# A nanobody against bacterial adenine phosphoribosyltransferase

The surface this nanobody covers on bacterial adenine phosphoribosyltransferase takes in the end of a helix, the loop that follows, two other loops and part of a strand. It mixes lysines with hydrophobic side chains and accessible backbone.

Target sequence: MKLEKIIRNVPNYPKKGILFRDITSLLENNKAFNFTIKKMKNITKKLIFTKIAAIESRGFVFASVLSYLTKKPLILIRKKNKLPGKTLVQKFKLEYGYDTIEVHKTSLKNSDKVLVIDDLIATGGTALAAAKLIERTKAKVTAFIFLIDLFDLPGNKKLKSKNYKTFSLIKFPGH

Starting nanobody: EVQLVESGGGLVQAGGSLRLSCVASGIDISNNQMAWYRQPPGNERDWVATIYGSATKYADSVKGRFTVSRDNAKNTLYLQMNSLEPEDTATYYCWDFQKDIWGQGTLVTVSS

In silico complex, binder last:
């Protein structure tokens, strides 16, 4: 199955000059969604991890199914002010401005080995910030799994340069 | 120079045992996520076992028969293979997840 053909490409969204890779067409196609989950599950078979971290919000979709299938706890990494209670906070630079992600202080400990799930890797800002959050708890990152690698953008290369193992199921150009 | 060198392969009869070694040089593997893979003749590489710290994980086809271990003092990864079957015939490779490097492989042949 060619998942690349299932992903809907939306030109000029959310603004002119952007080619948005819309995964909703994949989610609405049960055969494609099941194939995606099977591929991700097979990657997890060879990995040692204690917890799955999901990056808000499209990462939640894949991570929740993998958490169920692997019987590993699901940890949410969310945007600022989306998690109640005490959180660890990580700010990171965007092309314009900054963004923030958070995780509950009690979610991770130094014995944890964390598999990180998101739908897409582009510039790497969010993924690197997630890794920093995890490592501030003294936990380790086992690997990243993405559905889409925007391969001509720097995100995957940045992760690899910091010795993070990454897996992706499909590749698109970032333009 | 960073190298992984496998050894200990050879010819063995079904039901027999072998211990494979993977000696690392140029890197310290003591806490790395490491794996054993095997490539049966004419086929793709298949995952066999992973070790990360003291934790281990095995492919279903080898559970209960193979044991992965590590000697940090010798910077060496091991694969103990017991109750060998002809289907275990393959070239065995060790792999370091973080550095993404492979060894040259060691051939295991299991005869009936």
């Amino acid at each position: 199955m060619k998942l690349e053909k299932i992903i809907r490409n939306v030109p000029n969204y959310p603004k002119k000059g952007i080619l948005f890779r819309d995964i909703t067409s994949l989610l609405e196609n049960n055969k494609a969604f099941n194939f995606t989950i099977k591929k991700m599950k097979n990657i997890t078979k060879k990995l040692i991890f204690t917890k799955i971290a999901a990056i808000e919000s499209r990462g939640f979709v894949f991570a929740s199914v993998l958490s169920y299938l692997t019987k590993k706890p699901l940890i949410l990494i969310r945007k600022k002010n989306k998690l109640p209670g005490k959180t660890l906070v990580q700010k990171f630079k965007l092309e314009y401005g900054y963004d923030t992600i958070e995780v509950h202080k009690t979610s991770l400990k130094n014995s944890d080995k964390v598999l990180v799930i998101d739908d897409l890797i582009a510039t790497g800002g969010t993924a690197l910030a997630a890794a920093k959050l995890i490592e501030r708890t003294k936990a380790k990152v086992t690997a990243f799994i993405f559905l889409i690698d925007l391969f001509d953008l720097p995100g995957n290369k940045k992760l690899k340069s910091k010795n993070y193992k990454t897996f992706s199921l499909i590749k698109f150009p970032g333009h | 120079e960073v190298q992984l060198v496998e050894s200990g392969g050879g010819l063995v009869q079904a039901g027999g045992s072998l211990r494979l070694s993977c000696v690392a040089s140029g890197i310290d593997i003591s806490n790395n996520q490491m794996a054993w893979y095997r490539q049966p003749p004419g086929n793709e590489r298949d995952w066999v076992a992973t070790i990360y710290g003291s934790a281990t994980k095995y492919a279903d086809s080898v559970k209960g028969r193979f044991t992965v271990s590590r000697d940090n003092a010798k910077n060496t990864l091991y694969l103990q293979m017991n109750s060998l079957e002809p289907e275990d015939t393959a070239t065995y490779y060790c792999w370091d997840f973080q550095k993404d490097i492979w060894g040259q492989g060691t051939l295991v042949t299991v005869s009936s």

All structures and binding outcomes here come from computation, and none has been measured. Numbering runs sequentially along each chain, without an antibody numbering scheme. Each trial mutates the parent, meaning the best design so far.

At the start, the nanobody's CDR1, CDR2 and framework residue W47 gather around target residues T44 to I48, with CDR2 also reaching K113 and T142. CDR3 meets the target's L47 and K165.

## 1. Y52W

Y52, in the binder's CDR2, rests against the target's I48, K113 and T142. With tryptophan in its place, the predicted grip on the target tightens.

W52 keeps those contacts and adds target K140. The broader ring probably covers more of the isoleucine and the hydrocarbon stems of the lysines. Y52W is carried forward.

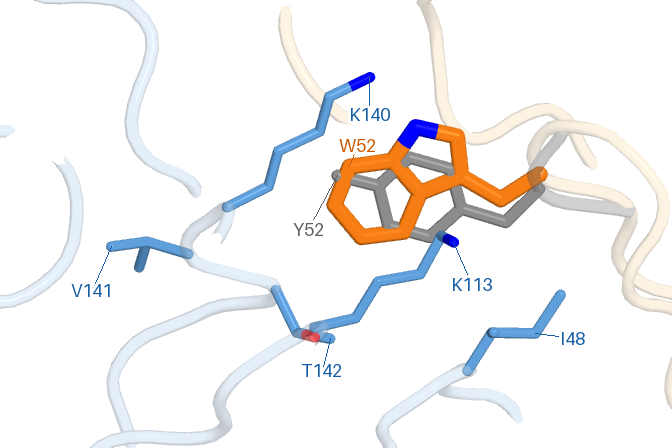
Y52W beside target I48, K113, K140, V141 and T142, with the old side chain gray, the new one orange and target residues blue. Each close-up shows one of several predicted models, with close polar atoms joined by dashes; only those that persist from model to model count as bonds in the text.

## 2. I51L

The neighboring binder residue, I51, only grazes target I48. Against the parent, the I51L variant roughly ties on predicted affinity.

Leucine grazes I48 too, so exchanging these similar side chains seems to change little at the interface. The parent keeps I51.

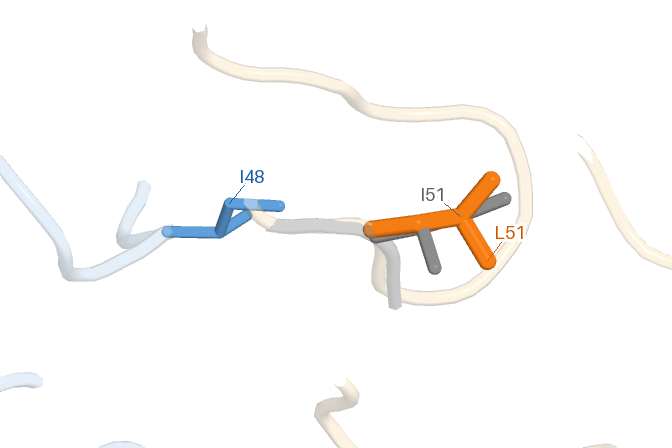
I51L shown with target I48.

## 3. T50V

T50, also in CDR2, hydrogen-bonds to the backbone of target K46 and packs against I48. T50V is likely a setback for predicted binding.

Valine has nearly threonine's shape but no hydroxyl, and it keeps the packing while losing the hydrogen bond. Elsewhere, binder W47 loses target K45, while binder F97 gains target K165 and F167. The missing bond is a plausible cost, and T50 stays.

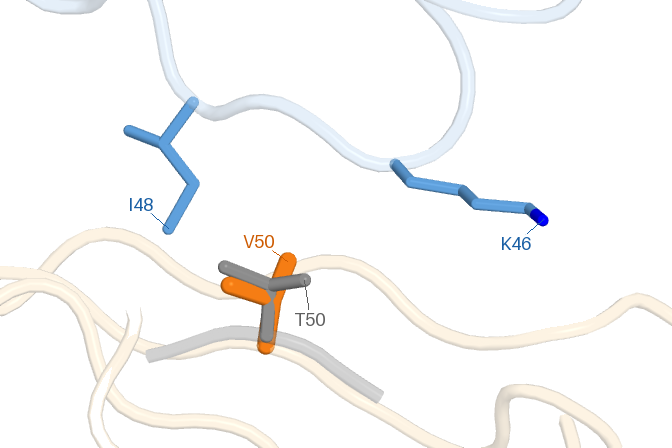
T50V shown with target K46 and I48.

## 4. T50S

Serine now replaces T50, the residue that bonds to the target's K46 backbone and touches I48. This mutation seems to hurt modelled binding.

S50 retains both contacts. Binder A55 loses target I48 as Q33 settles against it, and F97 again reaches target K165 and F167. With valine also falling short, the position probably needs both threonine's hydroxyl for bonding and its methyl for fit. The parent is unchanged.

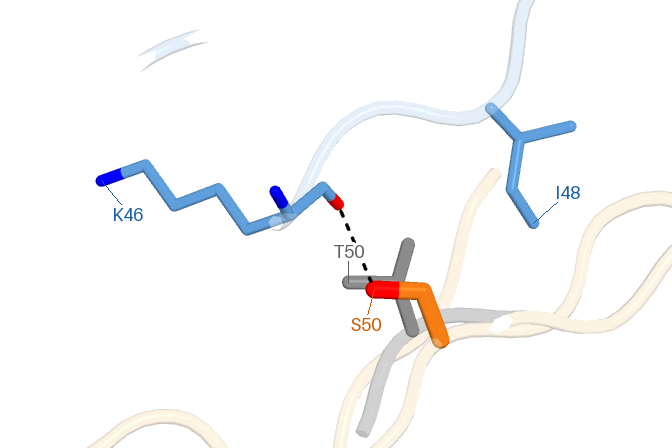
T50S shown with target K46 and I48.

## 5. W52M

The binder's W52 lies across target I48, K113, K140 and T142. The W52M variant shows reduced binding in the prediction.

Methionine reaches the same residues, so the contacts alone do not explain the drop. A thin, flexible chain may cover them less fully than a rigid ring. W52 is retained.

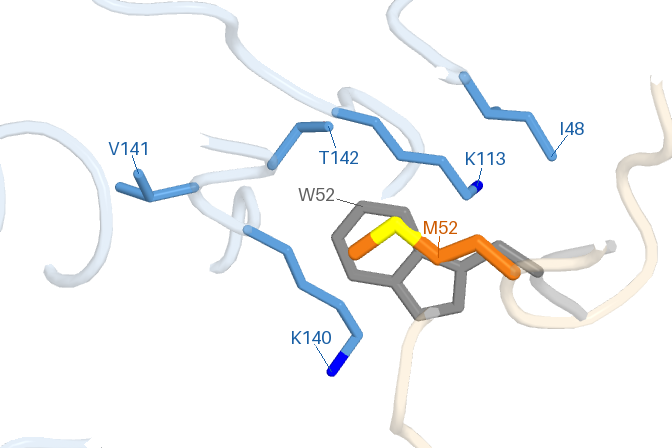
W52M among target I48, K113, K140, V141 and T142.

## 6. K57F

K57, in CDR2, hydrogen-bonds to the backbone of target T44 and L47 and leans on L47 and I48. The thing to know about K57F is that it greatly weakens the predicted interaction.

The variant cannot be placed reliably on the target. Backbone carbonyls at a helix end are good partners for a lysine's amino group, and phenylalanine has no donor to offer them, which may explain the loss. K57 stays.

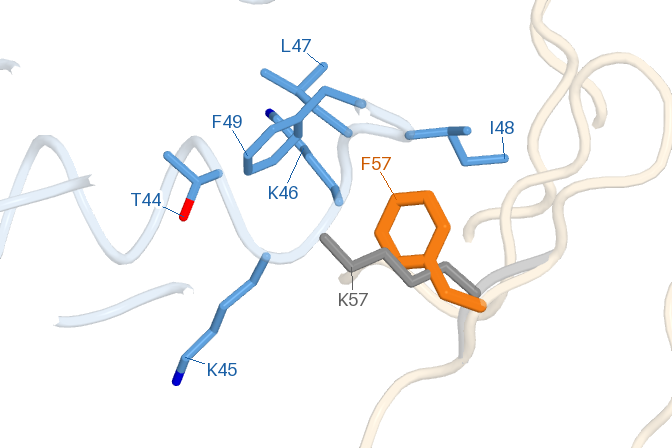
K57F overlaid on the parent's pose, with target residues T44 to F49.

## 7. Q33Y and W52Q

Two binder residues change together: Q33, in CDR1, which hydrogen-bonds to the target's I48 backbone, and W52, which covers target I48, K113, K140 and T142. The double variant's predicted grip loosens sharply.

No dependable pose emerges. Tyrosine could disrupt the backbone bond, and glutamine gives up the large ring, but this trial cannot divide the blame. Neither mutation is kept.

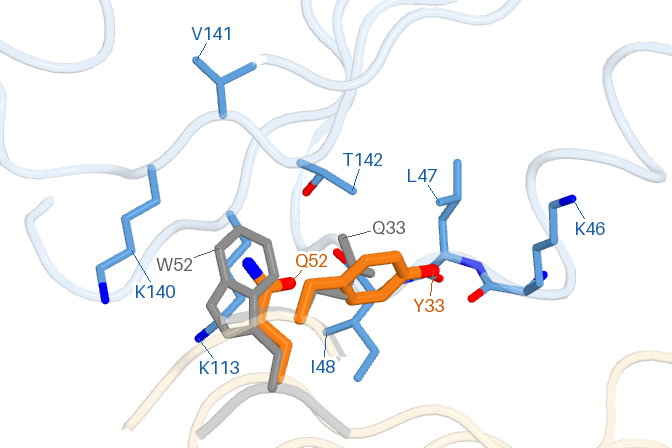
Q33Y and W52Q overlaid on the parent's pose, near target I48, K113, K140 and T142.

## 8. F97I and Q98F

In the binder's CDR3, F97 packs against target L47, and Q98 just brushes target N163. Against the parent, the variant carrying F97I and Q98F wins on predicted affinity.

I97 packs against target K165, while F98 lightly touches V141, T142, N163 and K165. Binder Q33 gains a hydrogen bond to the target's T142 backbone, and binder K99 now bonds to and packs against target N163. The loop appears to sit better, though neither mutation can be credited alone. Both join the parent.

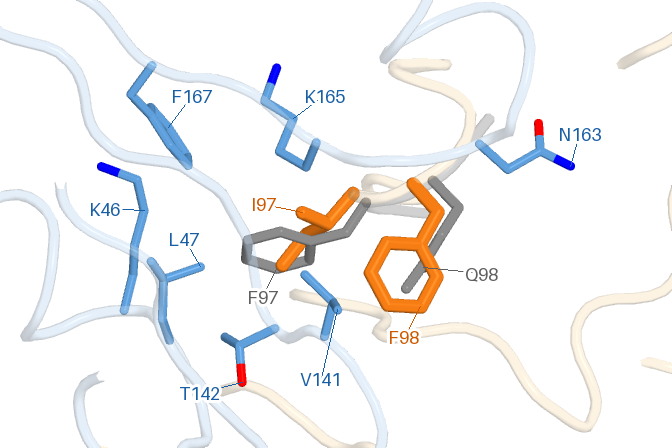
F97I and Q98F with target L47, V141, T142, N163 and K165.

## 9. T50V and W52R

This pair replaces binder T50, with its bond to the target's K46 backbone and contact with I48, and binder W52, which now spans target I48, K113, K140, V141 and T142. The combination is likely a major setback for predicted binding.

Its position on the target is left uncertain. T50V was unfavorable alone, and arginine may add repulsion from the target's lysines, although its effect is not isolated. The parent stands.

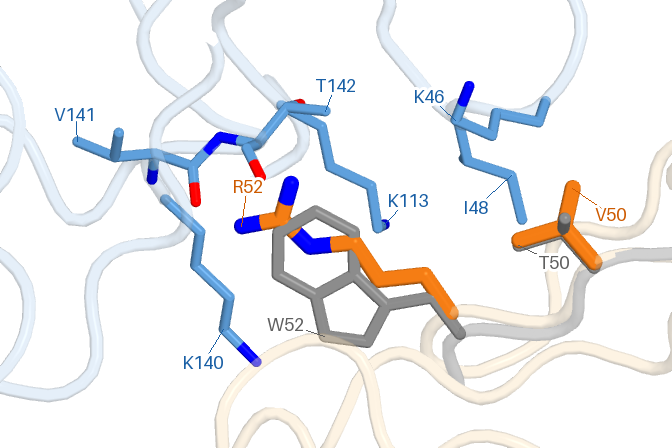
T50V and W52R overlaid on the parent's pose, near target K46, I48, K113 and K140.

## 10. W52D

Aspartate replaces the binder's W52 on the patch formed by target I48, K113, K140, V141 and T142. The mutation seems to hurt modelled binding badly.

D52 touches only I48 and K113, with no salt bridge. Binder Q33 loses its bond to target T142, and W47 loses target K45. New contacts, including a hydrogen bond from the binder's N31 backbone to target K140, do not compensate. Despite its lysines, this patch apparently values broad coverage over opposite charge. W52 stays.

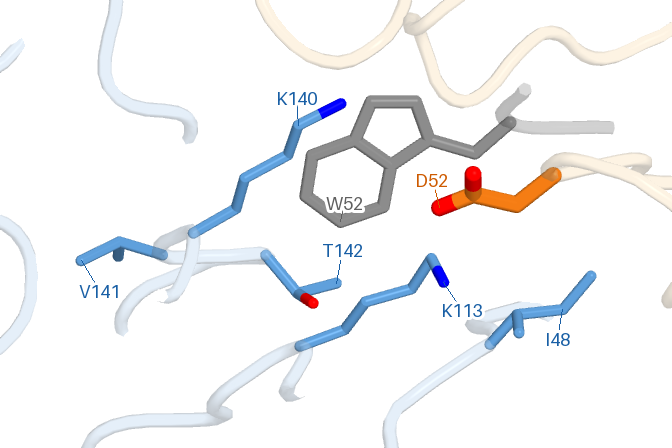
W52D among target I48, K113, K140, V141 and T142.

## 11. D100A

D100, in CDR3, forms a salt bridge with target K165. The D100A variant shows greatly reduced predicted binding.

Alanine makes no lasting contact. Binder W95 and I97 also lose K165, although F98 now packs against it, and Q33 loses its bond to target T142. The salt bridge probably both attracts K165 and holds it where neighboring binder residues can pack. D100 is retained.

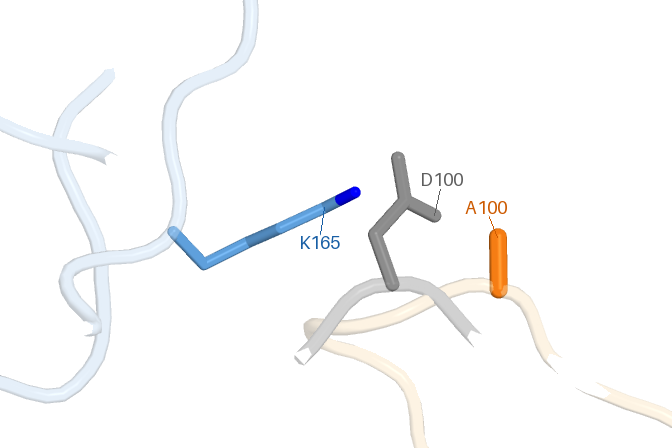
D100A shown with target K165.

## 12. K57W

In the current parent, binder K57 hydrogen-bonds to the backbone of target T44, K45 and L47 and rests on K45. Notably, K57W is predicted to weaken the interaction severely.

As with phenylalanine, there is no trustworthy pose. Tryptophan has a donor, but its bulky, neutral ring probably cannot reach several carbonyls as lysine's slender, charged tip can. K57 stays.

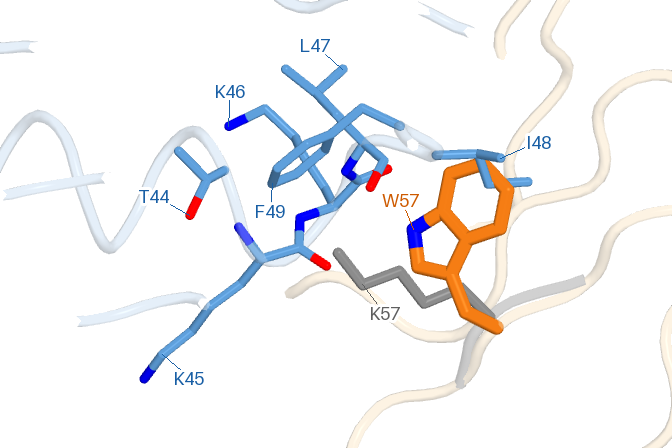
K57W overlaid on the parent's pose, with target residues T44 to F49.

## 13. I51F

Binder I51, in marginal contact with target I48, becomes phenylalanine. The predicted grip neither tightens nor loosens appreciably.

F51 has no persistent target contact, and binder K57 loses its bond to the target's K45 backbone at no evident cost. Together with I51L, this suggests that side chain 51 contributes little to the interface. The parent keeps isoleucine.

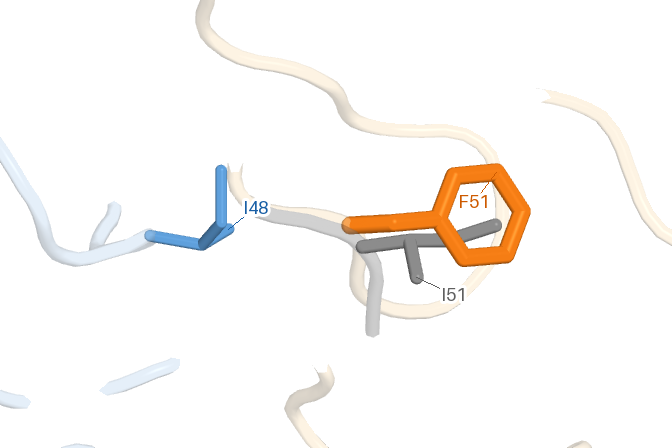
I51F shown with target I48.

## 14. K99R

K99, in the binder's CDR3, hydrogen-bonds to target N163 and packs against it. Against the parent, the K99R variant wins on predicted affinity.

Yet R99 only skims N163, and binder K57 loses its bond to the target's K45 backbone. The contacts do not account for the gain. K99R is carried forward.

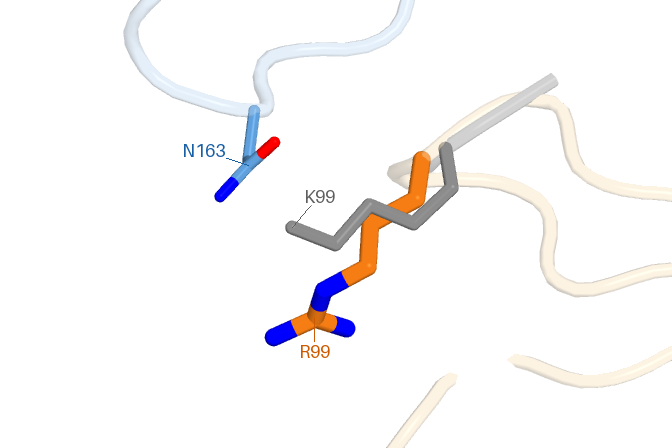
K99R shown with target N163.

## 15. F98E

Binder F98 lightly touches target V141, T142, N163, Y164 and K165. F98E is likely a large setback for predicted binding.

Glutamate brushes only N163, Y164 and K165 and forms no salt bridge. Binder Q33 loses its bond to target T142, while K57 regains its bond to target K45 and I97 reaches target L47. The ring may help seat CDR3 despite its light contacts, or a charge may be poorly accommodated here. F98 stays.

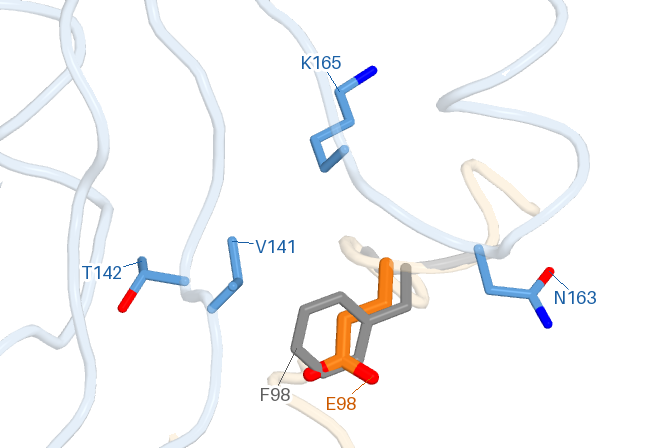
F98E with target V141, T142, N163 and K165.

## What this target wants from a binder

The best design is the one from trial 14, carrying Y52W, F97I, Q98F and K99R. Its interface is modelled with confidence, and its predicted binding is far better than the starting nanobody's.

Final nanobody: EVQLVESGGGLVQAGGSLRLSCVASGIDISNNQMAWYRQPPGNERDWVATIWGSATKYADSVKGRFTVSRDNAKNTLYLQMNSLEPEDTATYYCWDIFRDIWGQGTLVTVSS

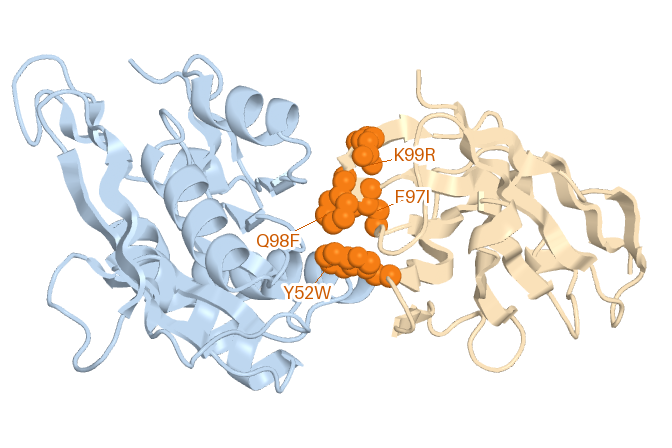
The final complex, with the target pale blue, the binder pale orange and side chains that differ from the start as orange spheres.

The predictions favor hydrogen bonds to the target's backbone around the helix end. Binder K57 supplies a slender, charged donor for target T44 and L47, and binder T50 a hydroxyl for target K46 along with a methyl for packing. Binder Q33 bonds to the backbone of target I48 and T142, though it is never mutated alone. Binder W47 and A55 add packing nearby and remain untested.

Across target I48, K113, K140 and T142, the predictions favor a large aromatic at binder position 52, with tryptophan the best tried. At target K165 they favor the acidic D100, with binder W95 and I97 packing alongside. I97 and F98 are supported as a pair, and arginine is preferred to lysine at 99 for reasons that remain unclear. Position 51 tolerates both hydrophobic replacements tried.

The changes to avoid, by these predictions, are aromatics at 57, valine or serine at 50, smaller nonaromatic side chains at 52, and removing the acid at 100. Nearby target lysines are not reason enough to add an acid, since both W52D and F98E sharply reduce predicted binding.